The starting design was an 82-residue helical minibinder, modelled with its third helix lying against a bacterial HEPN domain-containing protein.

Target sequence: MKTAEEDLRAAEILAQAGAFAQACFYAQQSAEKAVKALWYAIDADPWGHSVQKLILDFPKKQTLPDLDRWIEQAALLDKFYIPTRYPNGLPDLTPGQVYTRKDAQQGLETAQAIVAASREWLVQNVE

Starting binder: SQMEELRRRVFERVVELVDEEPVFRPYSRAELREAIRRQTDELMANFRPIPLNEEEFRLVLNAIAEIVLNQVRAELAERARQ

Backbone model:
Amino acid sequence: MKTAEEDLRAAEILAQAGAFAQACFYAQQSAEKAVKALWYAIDADPWGHSVQKLILDFPKKQTLPDLDRWIEQAALLDKFYIPTRYPNGLPDLTPGQVYTRKDAQQGLETAQAIVAASREWLVQNVE
Amino acid sequence: SQMEELRRRVFERVVELVDEEPVFRPYSRAELREAIRRQTDELMANFRPIPLNEEEFRLVLNAIAEIVLNQVRAELAERARQ
């Protein structure tokens, strides 16, 4: 959880600095790490970078309050995952795609919700 | 300035990270430092100056260094294919 919260704070600062693409990336990273912390708390081995898939495959997903909301929020954040960046091209991005302040704000709010819900689950179920 | 200090600290952090990863072993120190400098400068070129306290500076430093490291890895992998 600590590294997820640090990534979220870094995303907030990056957005303030006008680095919107990087803010969106770290918003997704923060949620990914928060959900992986749930897996580690039950001695399971998470795999991959999709926040939605990590939630759907979570062995104790039926214990997550408002599971449908978790899934919807995760799908939003998965739009911001970029597996590889090359100096001469971005093969997984559409031409002309621009990350905006609105994208960064949406990513931050969504990531904060998942991180907070993950922390609450850990407090109620493990800590 | 704080942004110039951040750029310097990012460069130094990425140099340390590169020294720890086996994927970078085939490259000379000069090649690595040049790639790190280029990616750091490119990423930070449009970075808007904002005041950061000590904790915020550390968090941003770590985040930017991770991004630069990934971009250096991608740049060098692309060169190897050419």

Along that helix, binder Glu56 and Arg58 formed salt bridges with target Arg9 and Glu6, respectively. Binder Val60, Ala63, Ile64 and Ile67 covered a patch made of target Ile13, Leu14, Gln22 and Tyr26, while the preceding binder loop rested on target Ala17.

All structures here were computed, and gains and losses reflect predictions, not measured binding. Each variant was compared with the parent sequence, meaning the best design up to that point.

## Ala63→Glu and Arg81→Val

Replacing binder Ala63 with Glu and Arg81 with Val produced a large predicted loss. Ala63 had sat against target Tyr26, Arg81 had no consistent partner, and the variant could not be placed reliably. Burying a charge at position 63 may have been costly, although the two replacements were not separated.

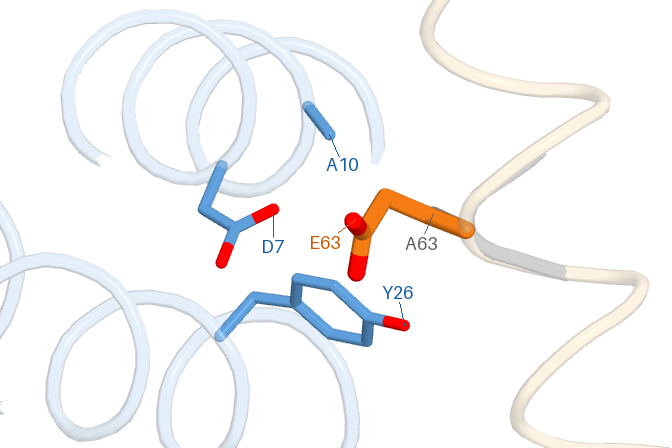
Ala63→Glu laid onto the parent's pose, with the old side chain in gray, the new one in orange, and target Asp7, Ala10 and Tyr26 in blue. Only one of the repeated predictions is pictured each time, with dashes for its possible hydrogen bonds; the description keeps to bonds found in a majority of the models.

## Arg8→Glu

Arg8→Glu, in the binder's first helix, left the prediction essentially unchanged. Neither side chain kept contact with the target, which probably explains why the charge reversal was tolerated. It was not retained.

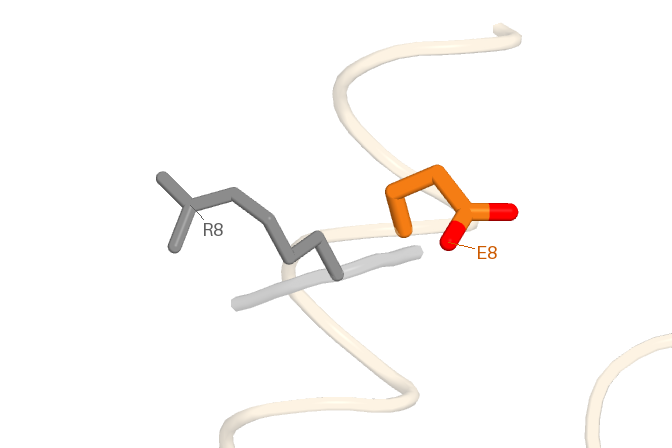
Arg8→Glu, with no target residue near enough to draw.

## Ala63→Leu and Glu78→Asp

A predicted loss followed from Ala63→Leu with Glu78→Asp. In the parent, Ala63 had met target Tyr26 and Glu78 had only grazed target Tyr86; the variant had no dependable binding arrangement. Leucine adds bulk without charge, so crowding was a plausible cause.

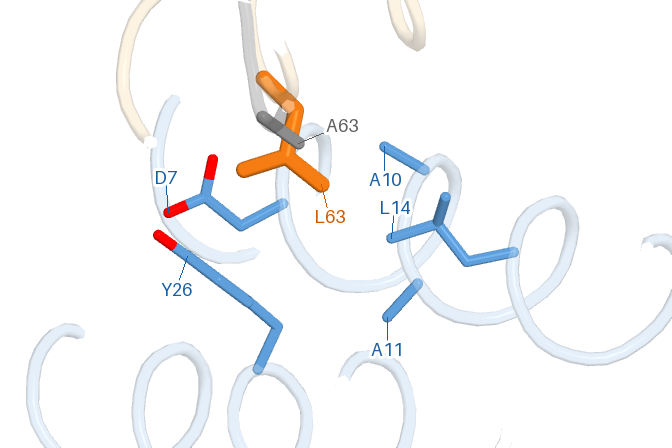
Ala63→Leu among target residues including Ala10, Leu14 and Tyr26.

## Ala63→Ile

On its own, Ala63→Ile gave a predicted loss. Alanine's fit against target Tyr26 gave way to an uncertain placement of the binder. This time position 63 alone was responsible, suggesting too little room there for a branched side chain.

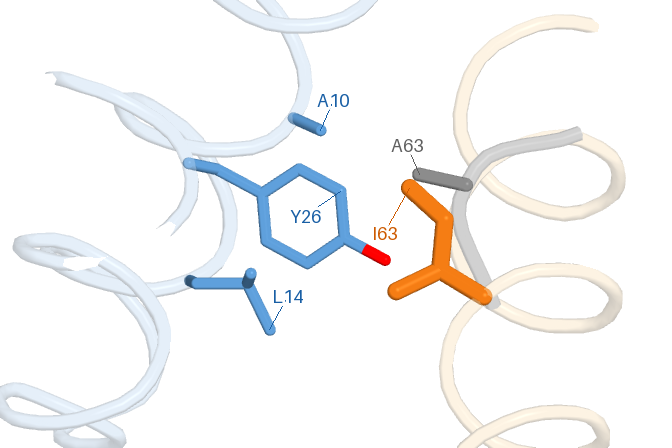
Ala63→Ile beside target Ala10, Leu14 and Tyr26.

## Glu56→Asp and Val60→Ala

Shortening two third-helix side chains, through Glu56→Asp and Val60→Ala, brought a predicted gain. Asp56 kept the salt bridge to target Arg9 and the contact with target Ile13, while Ala60 only brushed the Ile13 that valine had leaned on. Binder Leu52 now reached Ile13 too, though binder Glu55 came near the like charge of target Glu6. Smaller side chains may have let the binder settle closer. Both replacements entered the parent sequence.

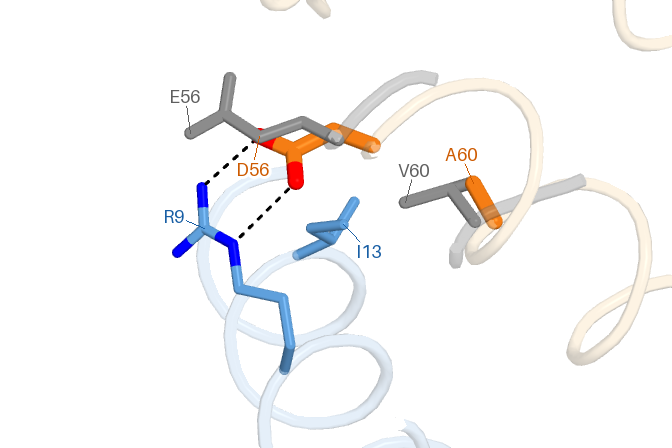
Glu56→Asp and Val60→Ala with target Arg9 and Ile13.

## Asn46→Leu and Asn70→Gln

Together, Asn46→Leu and Asn70→Gln made no appreciable predicted difference. On the second helix, position 46 went from skimming target Ala17 to skimming Gly18 and Gln22 as well. On the third, Gln70 lay against target Gly89 and Leu90, where asparagine had hardly reached Leu90. The extra contact brought no evident benefit, and neither replacement was kept.

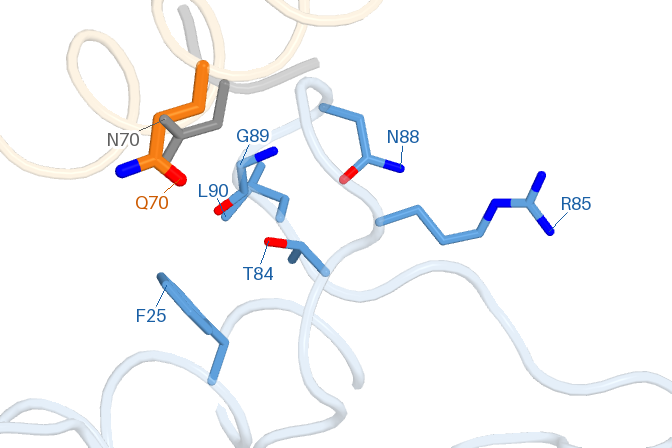
Asn70→Gln near target residues including Asn88, Gly89 and Leu90.

## Leu43→Lys

Leu43→Lys, in the second helix, led to a predicted loss. Leucine had rested against target Gln22, which lysine scarcely touched. A flexible, charged side chain was probably a poor substitute for nonpolar packing here.

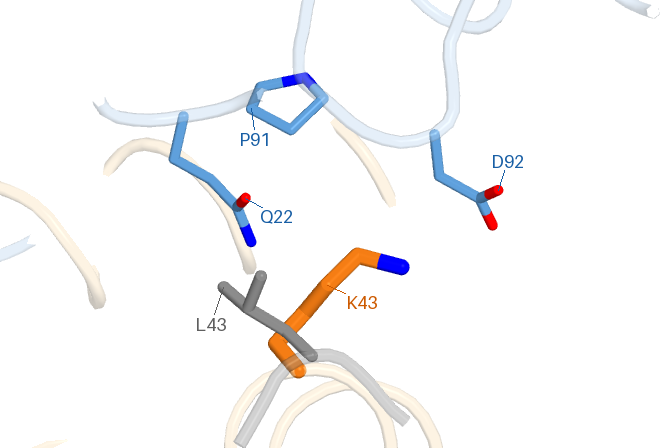
Leu43→Lys with target Gln22, Pro91 and Asp92.

## Leu52→Val and Arg73→Met

With Leu52→Val and Arg73→Met, the predicted loss was large. Leu52 had reached from the binder's loop to target Ile13, whereas Arg73 had no lasting contact. Valine may have been too short to cover Ile13, but the paired replacements and an unreliable model of the complex left the cause open.

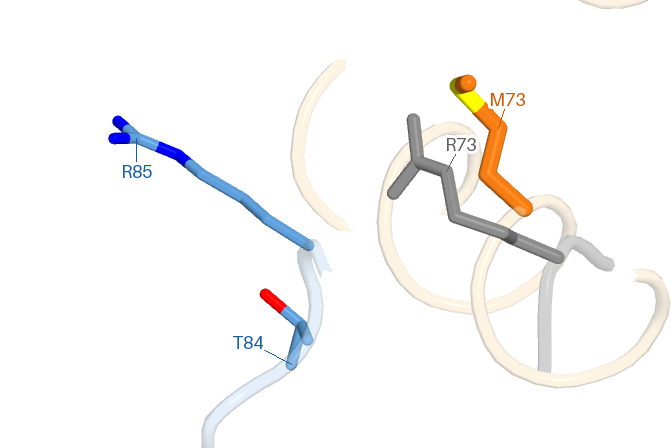
Arg73→Met laid onto the parent's pose, near target Thr84 and Arg85.

## Asp56→Pro and Leu59→Phe

Combining Asp56→Pro with Leu59→Phe caused a large predicted loss. Asp56 had paired with target Arg9, and Leu59 had lain against target Glu6 and Arg9; no trustworthy placement emerged for the variant. Proline cannot form that salt bridge, and phenylalanine may have been too bulky, so either could have contributed.

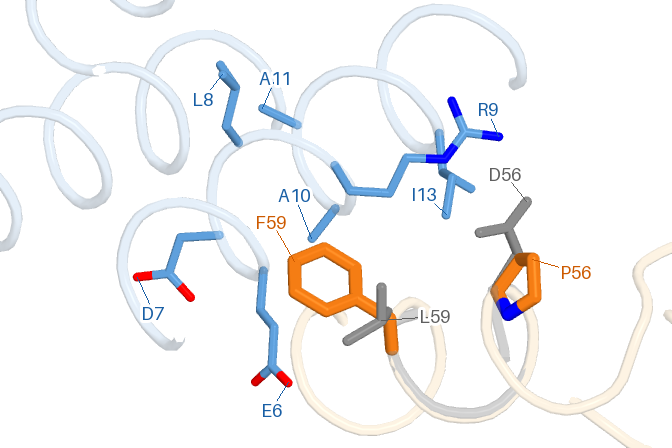
Asp56→Pro and Leu59→Phe laid onto the parent's pose, near target Glu6, Arg9, Ala10 and Ile13.

## Ile50→Leu and Leu59→Ile

Ile50→Leu and Leu59→Ile yielded a predicted gain. In the loop, Leu50 met target Gln16 and Ala17 just as isoleucine had. Position 59 moved from target Glu6 and Arg9 to Arg9 and Ala10. Meanwhile, binder Ala60 settled onto target Ile13, and the backbone of binder Ala63 hydrogen-bonded to target Tyr26. Since only side-chain branching changed, a better match of shapes seems likely. Both replacements were carried forward.

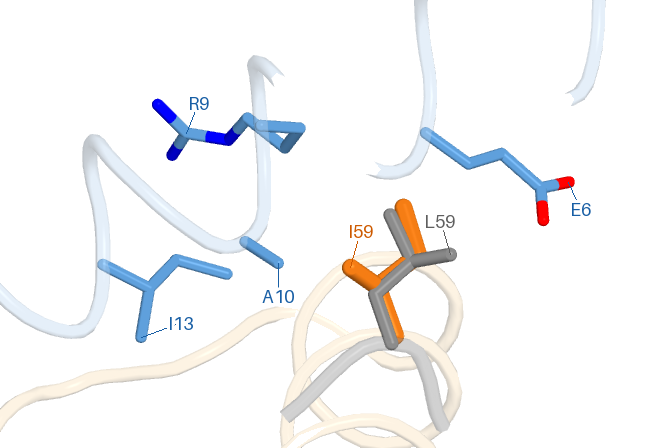
Leu59→Ile with target Glu6, Arg9, Ala10 and Ile13.

## Arg58→Leu and Ala63→Leu

The variant carrying Arg58→Leu and Ala63→Leu showed a large predicted loss. Position 58 gave up its salt bridge to target Glu6, and position 63 left target Tyr26 for Ala10 and Leu14. The binder shifted, and although its loop found some new contacts, its Phe47 and Arg48 came away from target Ala17. Both the missing charge pair and the added bulk may have mattered.

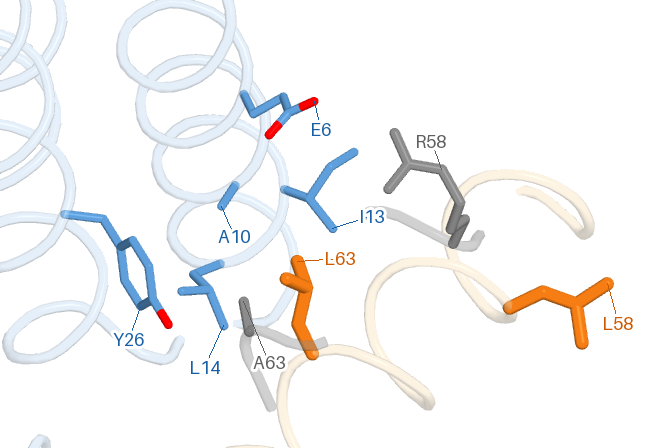
Arg58→Leu and Ala63→Leu with target Glu6, Ala10, Ile13, Leu14 and Tyr26.

## Pro26→Gly and Arg48→Glu

Two loop replacements, Pro26→Gly and Arg48→Glu, resulted in a large predicted loss. Arg48 had lain against target Ala17, with a hydrogen bond between their backbones; Glu48 held no stable contact, and the binder sat differently. Position 26 had no regular partner before or after. Glutamate can make the same backbone bond, so the contacts alone did not explain the rearrangement.

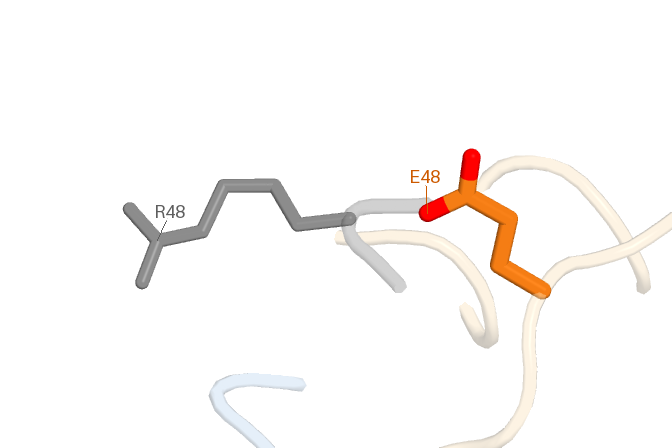
Arg48→Glu, with the old binder laid onto the new pose and no target residue close enough to draw.

## Asp56→Gln and Ala60→Tyr

A large predicted loss came with Asp56→Gln and Ala60→Tyr. Gln56 still touched target Ile13 but lacked the salt bridge to target Arg9. Tyr60 spread beyond alanine's contact with Ile13 onto target Leu14 and Ala17. The binder moved, separating its Phe47 from target Ala17 and its Ile67 from target Leu90. The ring may have acted as a wedge, compounding the loss of charge.

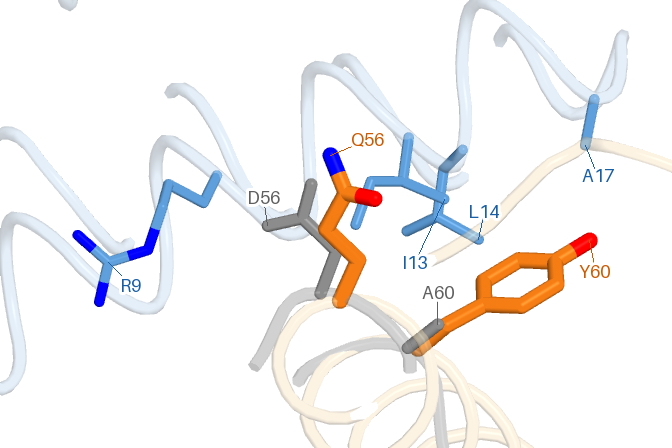
Asp56→Gln and Ala60→Tyr with target Arg9, Ile13, Leu14 and Ala17.

## Ala63→Leu

By itself, Ala63→Leu produced a large predicted loss. Alanine had offered target Tyr26 both close packing and a backbone hydrogen bond, whereas the leucine variant could not be positioned with confidence. Like every other replacement at 63, it pointed to a tight limit on size.

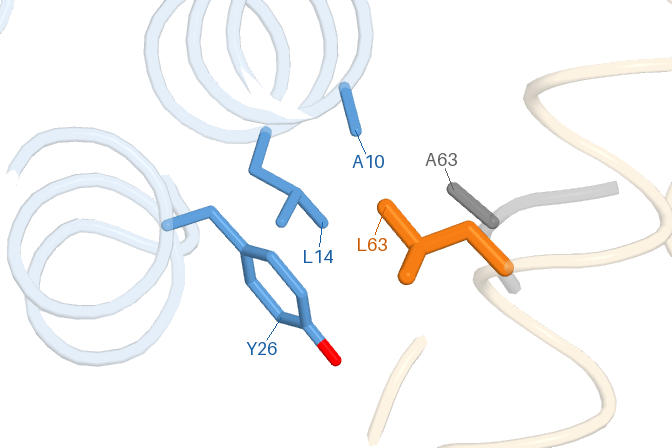
Ala63→Leu beside target Ala10, Leu14 and Tyr26.

## Leu43→Phe

Leu43→Phe gave a predicted gain. Phenylalanine preserved leucine's contact with target Gln22 and extended to target Ala19, which binder Phe47 relinquished. Taken with the lysine variant, this suggested that the site suits a broad, nonpolar side chain. Phe43 joined the parent sequence.

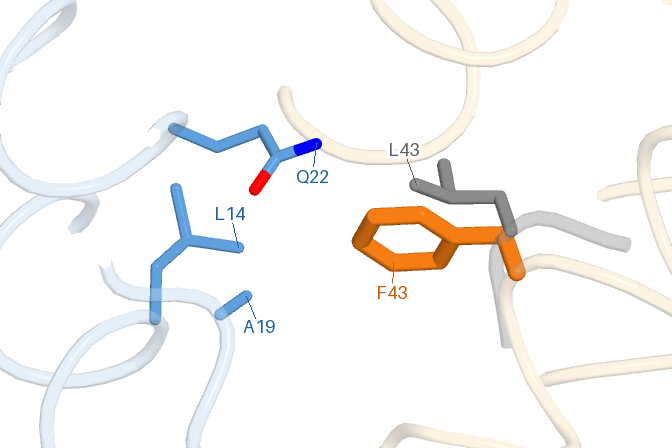
Leu43→Phe with target Leu14, Ala19 and Gln22.

## Asp56→Ile

For Asp56→Ile, the outcome was a large predicted loss. Aspartate had bridged to target Arg9 while touching target Ile13, and with isoleucine the binder's placement became uncertain. This isolated replacement supported the inference that position 56 needs a negative charge, which the proline and glutamine variants also lacked.

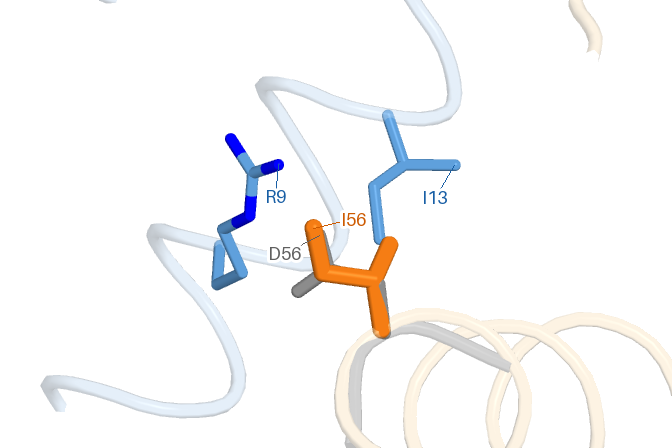
Asp56→Ile laid onto the parent's pose, beside target Arg9 and Ile13.

## What this target wants from a binder

The best design combined Leu43→Phe, Ile50→Leu, Glu56→Asp, Leu59→Ile and Val60→Ala, for a large predicted gain over the start and a confidently modelled interface.

Final binder: SQMEELRRRVFERVVELVDEEPVFRPYSRAELREAIRRQTDEFMANFRPLPLNEEDFRIALNAIAEIVLNQVRAELAERARQ

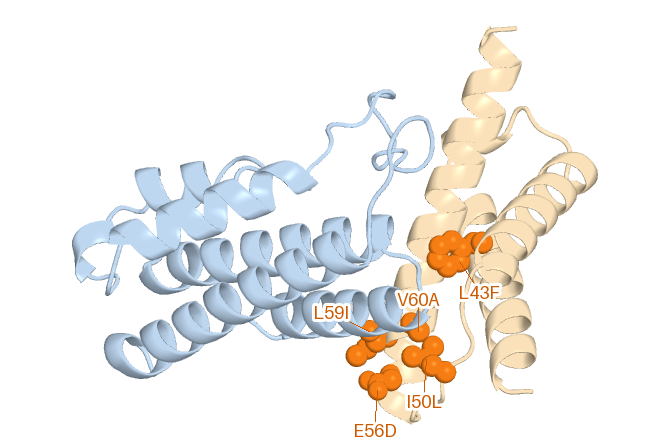
The final complex, with the target in pale blue, the binder in pale orange, and side chains that differ from the start as orange spheres.

The predictions favored a close-fitting third helix with complementary charges at one end: an acid at binder position 56 for target Arg9 and, less certainly, Arg58 for target Glu6. They also favored small side chains at the centre, most clearly Ala63 against target Tyr26 and probably Ala60 against target Ile13. Around these, binder Leu52, Ile59 and Ile67 supplied nonpolar packing, while binder Glu66 hydrogen-bonded to target Tyr26 and binder Asn70 to the backbone of target Leu90 and Pro91.

Beside that helix, the preferred arrangement had an aromatic ring at binder position 43 over target Ala19 and Gln22, with the binder's Phe47, Arg48 and Leu50 seated along target Gln16 and Ala17. The predictions argued most directly against enlarging Ala63, trading the acid at 56 for a nonpolar residue, or placing lysine at 43. Paired replacements also cautioned against rings at 59 or 60, a shorter side chain at 52, and charge reversal at 48.